# Mutating an antibody Fv against a Berkelbacteria protein

The target is a putative ATP-dependent zinc protease domain-containing protein from Candidatus Berkelbacteria.

Target sequence: MKKKKKIIGVIEKIVIAGCNGKKKKVLARIDTGAALTSIDETIARKIGYLETIKEFEKRLSICEKKILKMNRAERENCFSNTPGLKKYIKINSAHGFSFRPIVNISLNINNMDIESEATIIDRSHLKYPVIIGRKDLSGFLVNIISEKI

Starting Fv, with heavy (HC) and light (LC) chains each numbered sequentially: VH: EVQLQESGPSLVKPSQTLSLTCSVTGDSVTSHEWSWIRKFPGNKLEYMGYIDEKDVTFYHPSLKSRISITRDTSKNQYYLQLNSVTTEDTATYYCARSGSAYWGQGTSVTVSS VL: DIVLTQSPATLSVTPGDSVSLSCRASQSVKKFLHWYQQKSHESPRLLIKYATTLESGIPSRFSGSGSGTDFTLSINSVETEDFGMYFCQQNWNLLETFGGGTKLEIK

Computed backbone of the complex, before any changes:
């Protein structure tokens, strides 16, 4: 028998956990147009990634003059041994680029457990501090008419 | 020092609304998540729901049709309303700061004619 | 709903005995499992948070272990003030739940 997928709305209250036993209940936008889950820096700090963010930014500032000339291995070495860091991502924009940290997260969405990763980005000017991307939505059907707030 | 104290009636008639107040001192009701828990005769604890720092609520599914949790920031209080009570709502009611050691002393509520 | 099953329901011991109380979750709660003590006519008292972390002010004879679905509260050398009810509680999902409790009583 096929397992029935749960139905969720375009806005969901979720539980997100990081490290050191820290978690937060947040409103998240369910975004089928995004591949990856992303979280605001404030949320990332509250779920245990404050030191990760500080160290990532410190290392980025040390490497910033050389980073465009580095190959992949050299760039990874810039961030090696950063506590709590899973990986990083280069984000391009019309005015240049930035590097952002990716950390492990645990999600509980509509009573489903999901182990995933999240990009830490500045979402302070947006309505929802967390975006749940397609890679974390495989167990769900999204009802585009329903808001579950 | 954070302190919570429940207040309200100790006796409520069936079909009426139970209304309880939690007074918070030593902390702001807008800075954390605040919950209501009850303990039935026989020592069964039930998490009833919460209100968070952004005024968003969550309710136990079995209570959702008749429960309301609200707050008053000027009085630094938050409230429980439970509509259409029956004798099965007889319990000791606690307010608590979610995920913490801070609980009220509890208030015993009996639902009977 | 995440169901927490505590065993035994009642544990009769003599002061000085060492005991272990069990809590089993119907699905993983990771480390988001907490232990409370409740004596007659008192509010619950937090003993252990996040499965293993002793709450400030709680005697070191209390300890917690486990993760996922199986958790244990241990009391080394029970003292007379330790008699009462013990509850586990999970807050991994939005609907937080409590176990049915274990009564620790004097033999």
């Amino acid at each position: 028998m096929k397992k029935k997928k749960k139905i969720i709305g375009v806005i969901e209250k979720i539980v997100i956990a990081g490290c050191n036993g820290k978690k937060k209940k947040v409103l998240a936008r369910i975004d089928t147009g995004a591949a990856l889950t992303s979280i605001d820096e404030t949320i990332a700090r509250k779920i245990g990634y404050l030191e990760t963010i500080k160290e990532f930014e410190k290392r980025l500032s040390i490497c910033e003059k050389k980073i465009l000339k580095m190959n992949r291995a050299e760039r990874e070495n810039c961030f090696s041994n950063t506590p709590g860091l899973k990986k990083y991502i280069k984000i391009n924009s019309a005015h240049g680029f930035s590097f952002r940290p990716i950390v492990n997260i645990s999600l509980n969405i509509n009573n489903m457990d999901i182990e995933s990763e999240a990009t830490i980005i500045d979402r302070s000017h947006l309505k929802y501090p967390v975006i749940i991307g397609r890679k974390d939505l495989s167990g769900f059907l999204v009802n585009i008419i329903s808001e579950k707030i | 020092e954070v302190q919570l104290q429940e207040s309200g009636p100790s006796l409520v008639k069936p079909s009426q609304t139970l209304s309880l107040t939690c007074s918070v001192t030593g902390d702001s009701v807008t800075s954390h998540e605040w919950s209501w828990i009850r303990k039935f005769p026989g020592n069964k604890l039930e998490y009833m729901g919460y209100i968070d720092e952004k005024d968003v609520t969550f309710y136990h599914p079995s209570l959702k049709s008749r429960i309301s949790i609200t707050r008053d920031t000027s009085k630094n209080q938050y409230y429980l309303q439970l509509n259409s009570v029956t004798t099965e709502d007889t319990a000791t009611y606690y307010c608590a700061r979610s995920g913490s050691a801070y609980w009220g002393q509890g208030t015993s509520v009996t639902v009977s004619s | 709903d995440i169901v927490l099953t505590q065993s035994p329901a009642t544990l009769s011991v003599t002061p000085g005995d060492s005991v272990s109380l069990s809590c089993r979750a119907s699905q993983s709660v990771k480390k988001f499992l907490h232990w409370y003590q409740q004596k007659s006519h008192e509010s619950p008292r937090l003993l252990i948070k996040y499965a293993t972390t002793l709450e400030s002010g709680i005697p070191s004879r209390f300890s917690g272990s486990g993760s996922g679905t199986d958790f244990t509260l241990s009391i080394n050398s029970v003292e007379t003030e330790d008699f009462g009810m013990y509850f586990c509680q999970q807050n991994w999902n939005l609907l937080e739940t409590f176990g049915g409790g274990t009564k620790l009583e004097i033999k």

All structures and outcomes here are computed predictions, and none has been checked by experiment.

## 1. What do HC G99→D/LC F32→L do together?

HC G99 makes no consistent contact, while LC F32 rests against target A17, G21 and K23. The double mutation outperforms the starting design in silico and becomes the baseline.

HC D99 also lacks a steady partner, and LC L32 touches only target K23. Elsewhere, HC E33 gains a salt bridge to target K24 as HC D52 loses its bridge to K13. These contacts do not clearly explain the gain, and neither mutation can be credited alone.

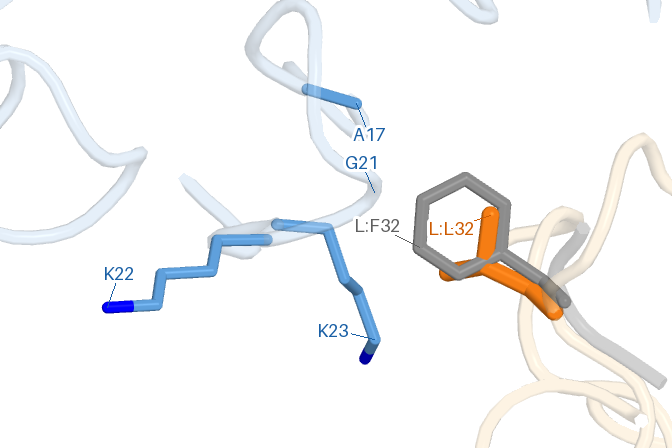
LC F32→L, with the old side chain gray, the new one orange, and target A17, G21, K22 and K23 blue. In every panel, a dashed line is a polar contact in that particular model; the text follows the consensus of the predictions, so the two can differ.

## 2. How does LC L32→D fare?

LC L32 lies against target K23. With aspartate there, the modelled interaction gets weaker, so leucine stays.

LC D32 forms a salt bridge with that lysine, but LC K30 loses its bridge to target D113, among other shifts. The new charge pair may not repay the cost of pulling water away from a carboxylate.

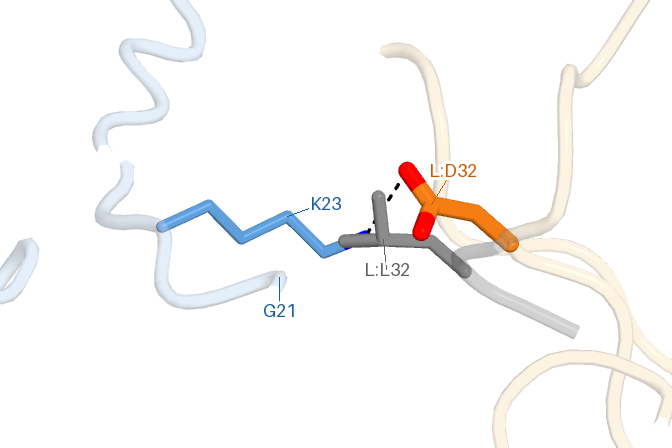
LC L32→D beside target G21 and K23.

## 3. What does HC F58→Y change?

HC F58 only grazes target K13. Adding a hydroxyl leaves the modelled interaction about the same, and the mutation is not kept.

HC Y58 sits more fully against the lysine, apparently to little benefit.

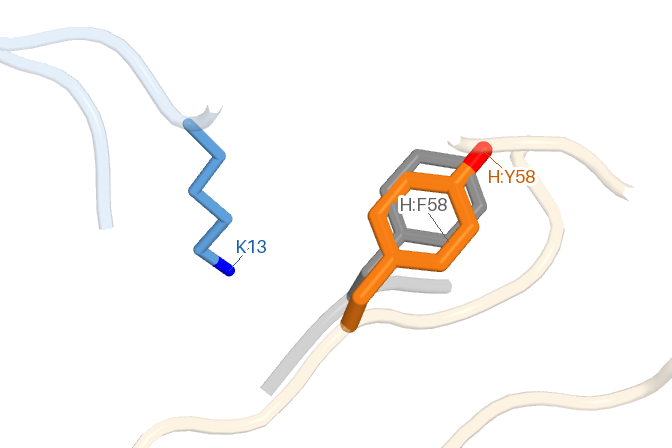
HC F58→Y next to target K13.

## 4. What happens with LC W92→F?

LC W92 covers target V15, S106, L107, N108 and D113, with a backbone hydrogen bond to N108. The phenylalanine variant underperforms badly in silico and is dropped.

No reliable binding arrangement emerges, so its contacts cannot be read. The smaller ring probably cannot span the same patch.

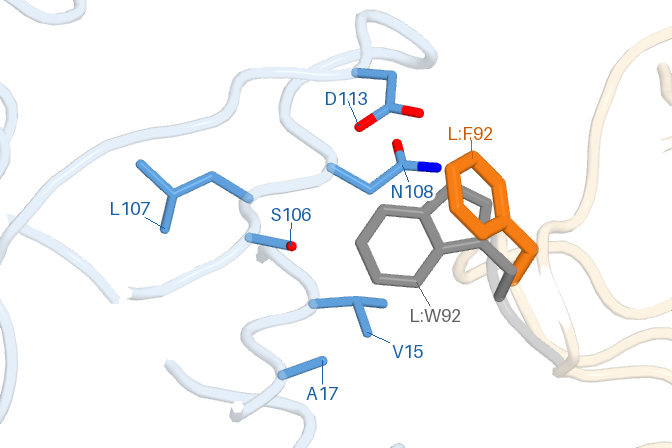
LC W92→F overlaid on the earlier pose, with target V15, A17, S106, L107, N108 and D113.

## 5. Where does LC N93→R lead?

LC N93 hydrogen-bonds to target N111. With arginine, the modelled interaction gets stronger, making this the new baseline.

LC R93 leans on target N108 and forms a salt bridge with D113, which LC K30 gives up. HC D52 also picks up a bridge to target K24. Arginine's reach and positive charge likely suit this acidic spot on an otherwise lysine-rich surface.

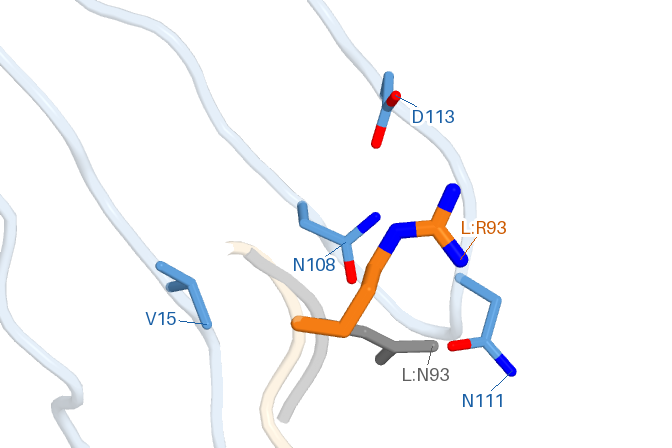
LC N93→R among target V15, N108, N111 and D113.

## 6. How does LC W92→F behave beside LC R93?

LC W92 now contacts target V15, A17, S106, L107, N108 and D113, hydrogen-bonding to the last. The modelled interaction gets much weaker with phenylalanine, and tryptophan stays.

The complex again cannot be predicted with confidence. The neighbouring arginine seems unable to make up for the missing indole ring.

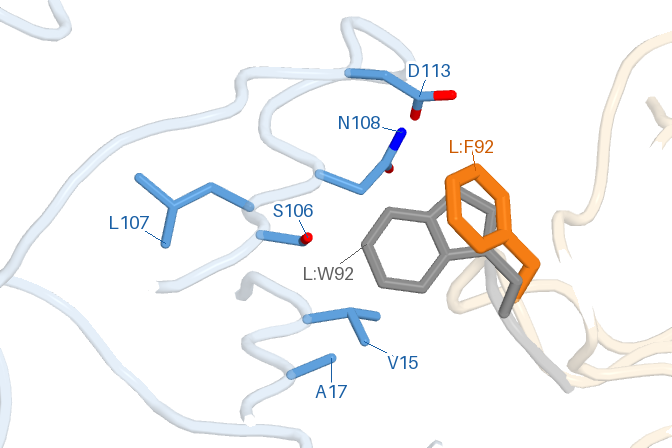
LC W92→F placed on the earlier pose, near target V15, A17, S106, L107, N108 and D113.

## 7. What comes of HC E33→N/Y50→L?

HC E33 forms a salt bridge with target K24, and HC Y50 lies against target K25. This variant underperforms by a wide margin in silico, so neither mutation is kept.

Its placement on the target is uncertain. Losing the charge, the ring or both could be responsible, since they change together.

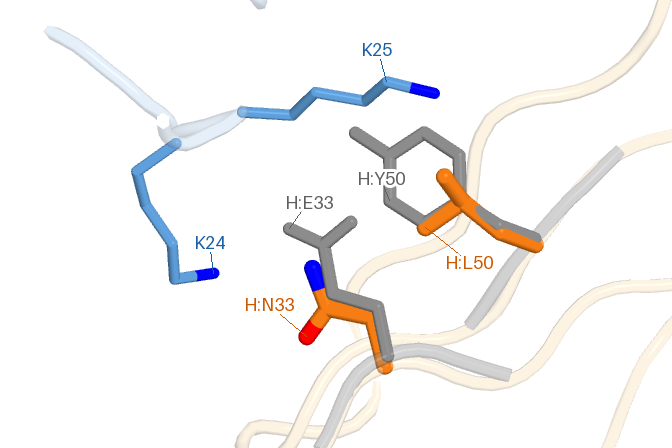
HC E33→N/Y50→L superimposed on the earlier pose, with target K24 and K25.

## 8. What is the effect of HC E53→K?

HC E53 makes salt bridges with target K24 and K46. Reversing its charge makes the modelled interaction far weaker, and the baseline stands.

There is no dependable structure to inspect, but repulsion is a likely cause: the new lysine would face the target's own lysines.

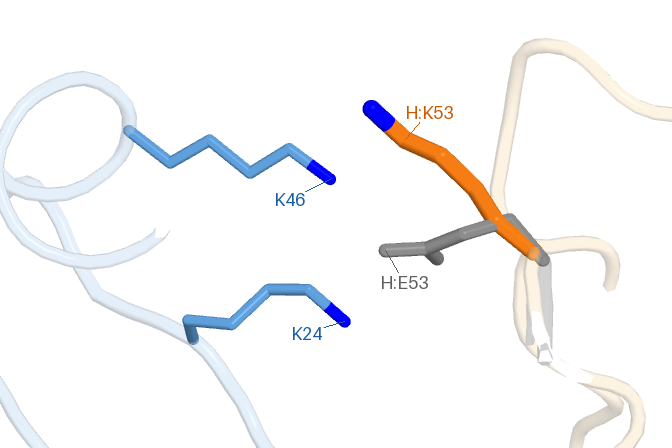
HC E53→K overlaid on the earlier pose, beside target K24 and K46.

## 9. What does LC L32→K do?

LC L32 currently touches target G21 and K23. In silico, lysine underperforms it severely and is discarded.

The prediction settles on no trustworthy arrangement. A positive charge so near target K23 is plausibly repelled.

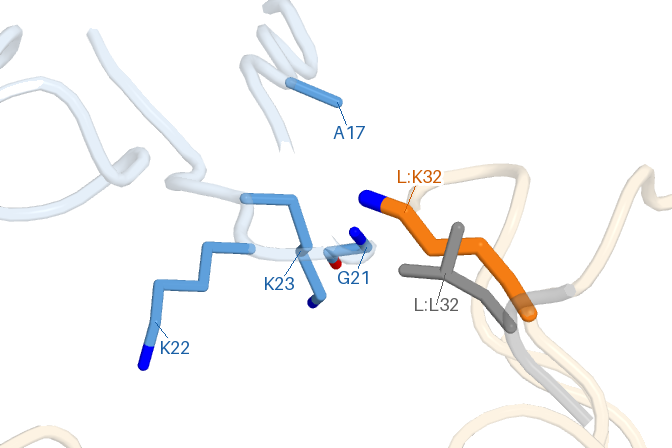
LC L32→K set on the earlier pose, with target A17, G21, K22 and K23.

## 10. How does LC R93→Q compare?

LC R93 contacts target N108 and pairs with the charge of D113. Glutamine gives a weaker modelled interaction, so arginine remains.

LC Q93 rests against target N111, and the salt bridge is gone, as is the one from HC D52 to target K24. With both asparagine and glutamine trailing arginine, charge probably matters here.

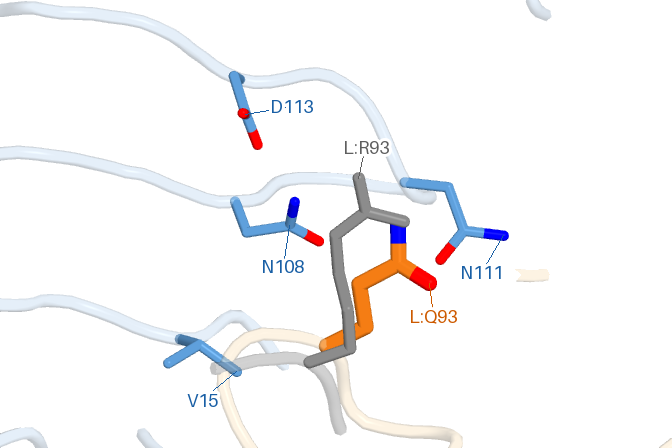
LC R93→Q near target V15, N108, N111 and D113.

## 11. What happens with HC Y50→D?

The ring of HC Y50 sits against target K25. Aspartate outperforms it in silico and joins the baseline.

HC D50 forms salt bridges with target K13 and K25, and HC V56 and F58 close in on target K13, although HC Y47 loses its hydrogen bond to target K25. A compact acid between these lysines likely complements them better than a bulky ring.

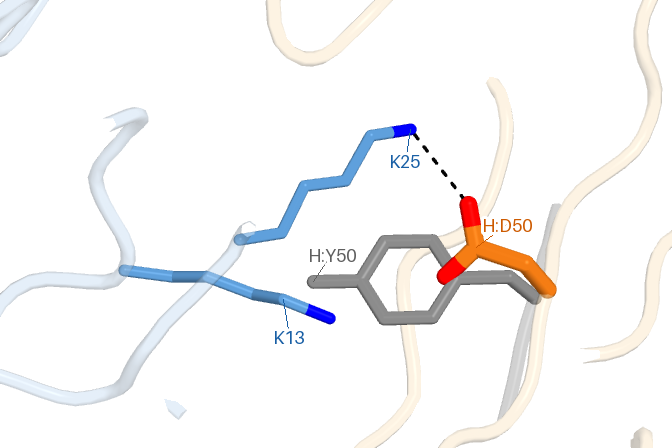
HC Y50→D with target K13 and K25.

## 12. What does LC W92→F do with HC D50 present?

LC W92 still spans target V15, S106, L107, N108 and D113, with a hydrogen bond to D113. The variant greatly underperforms in silico and is set aside.

This time the contacts can be read: LC F92 touches only target D113, without the hydrogen bond. That suggests the site needs tryptophan's breadth, and perhaps its ring NH, which phenylalanine lacks.

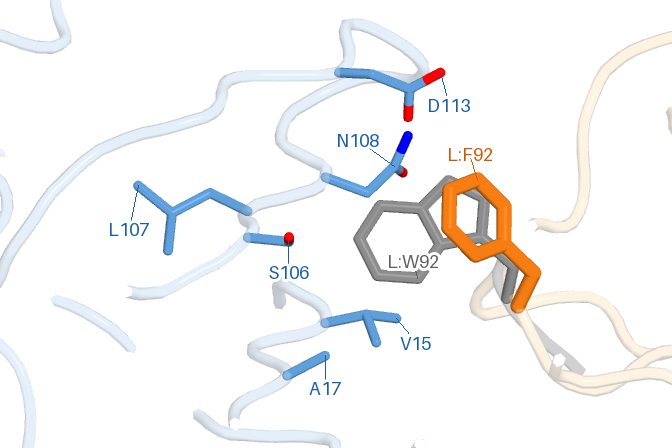
LC W92→F alongside target V15, A17, S106, L107, N108 and D113.

## 13. Where does LC L32→S lead?

In this baseline, LC L32 contacts only target K23. The modelled interaction gets weaker with serine, and leucine is retained.

LC S32 merely brushes target G21 and K23. LC Y50 gains contact with target K22, but several HC contacts with target K13 and K24 disappear. Serine is probably too small to cover the hydrocarbon stem of target K23.

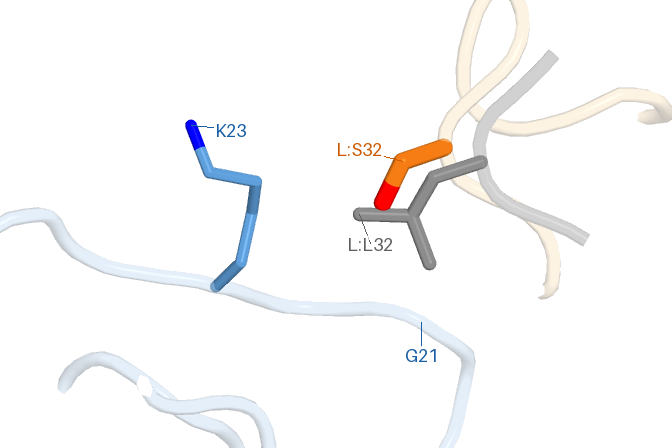
LC L32→S next to target G21 and K23.

## 14. How does LC L32→R fare?

Arginine replaces the same LC leucine lying against target K23. The result is a far weaker modelled interaction, leaving the baseline unchanged.

LC R32 instead contacts target G21 and hydrogen-bonds to its backbone, while HC V56 and F58 come away from target K13. As with lysine, positive charge seems poorly suited to this position.

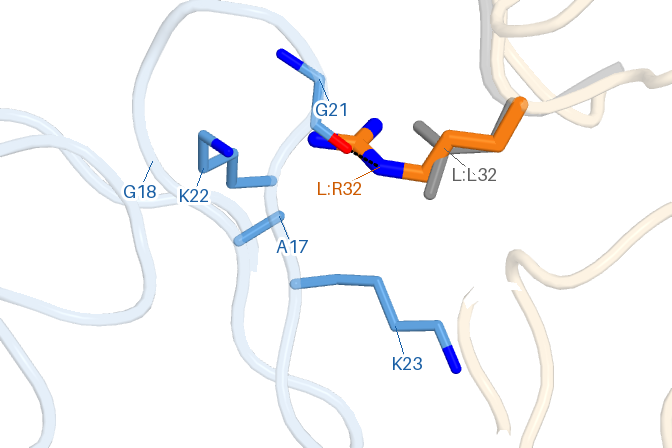
LC L32→R among target A17, G18, G21, K22 and K23.

## 15. What does HC E53→D change?

HC E53 bridges to target K24 and K46. The shorter acid performs about equally in silico, and the baseline keeps glutamate.

HC D53 retains only the bridge to target K46. HC E33 and D52 still pair with target K24, which may cushion the loss.

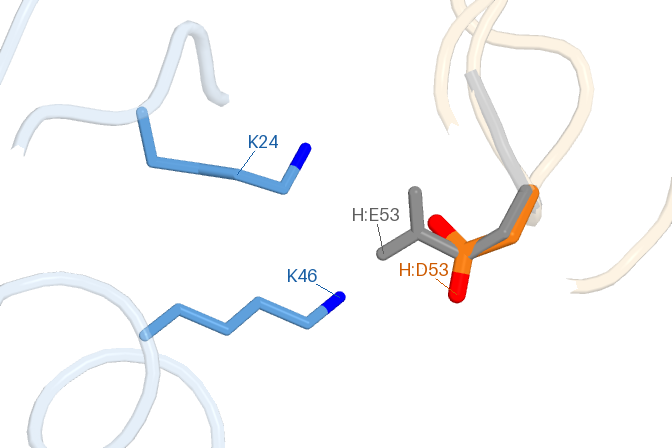
HC E53→D beside target K24 and K46.

## 16. What comes of HC E53→Q?

Glutamine resembles HC E53 in shape but lacks the charge that pairs with target K24 and K46. It underperforms in silico and is not adopted.

HC Q53 offers just a hydrogen bond to target K24, and HC D52 loses its bridge to that lysine. With aspartate comparable, glutamine weaker and lysine far weaker in the predictions, negative charge appears to matter more than length.

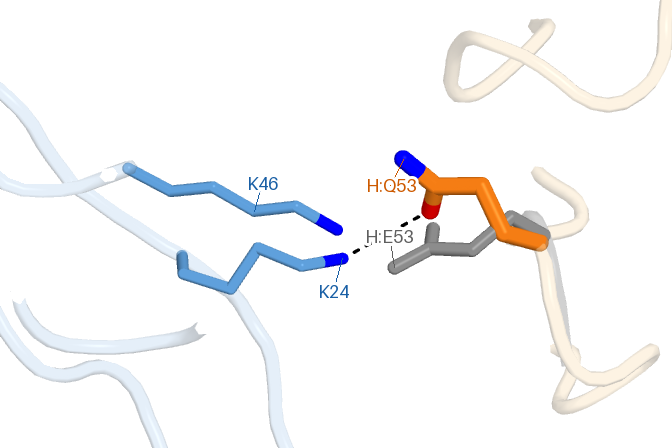
HC E53→Q with target K24 and K46.

## What does this target want from a binder?

The best design is variant 11, which carries HC Y50→D/G99→D and LC F32→L/N93→R and far outperforms the start in silico, with a confidently predicted interface.

Final sequence: VH: EVQLQESGPSLVKPSQTLSLTCSVTGDSVTSHEWSWIRKFPGNKLEYMGDIDEKDVTFYHPSLKSRISITRDTSKNQYYLQLNSVTTEDTATYYCARSDSAYWGQGTSVTVSS VL: DIVLTQSPATLSVTPGDSVSLSCRASQSVKKLLHWYQQKSHESPRLLIKYATTLESGIPSRFSGSGSGTDFTLSINSVETEDFGMYFCQQNWRLLETFGGGTKLEIK

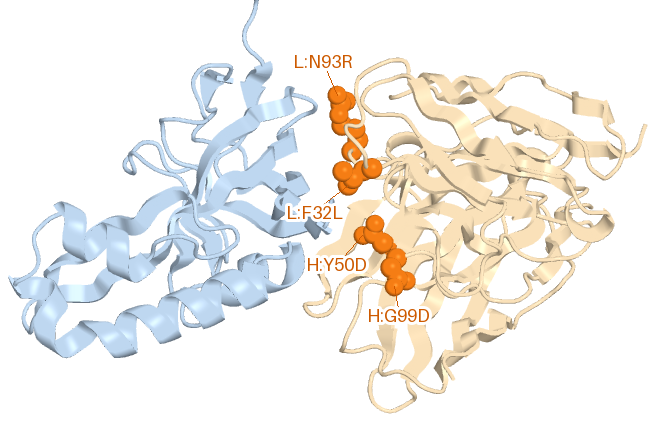
The final complex, with the target pale blue, the binder pale orange and the mutated side chains as orange spheres.

The predictions favor acids facing the target's lysines. HC D50 pairs with target K13 and K25, and HC 53 accepts either glutamate or aspartate. HC E33 and D52 add bridges to target K24, and LC E96 to target K23 and K25, though none of these is tested alone.

On the light chain, they favor tryptophan at LC 92 across target V15 and S106 to N108, arginine at LC 93 opposite target D113, and a medium-sized hydrophobic residue such as leucine at LC 32 along target K23.

They disfavor phenylalanine at LC 92, neutral amides at HC 53 or LC 93, serine or aspartate at LC 32, the combination HC E33→N/Y50→L, and positive charge at LC 32 or HC 53.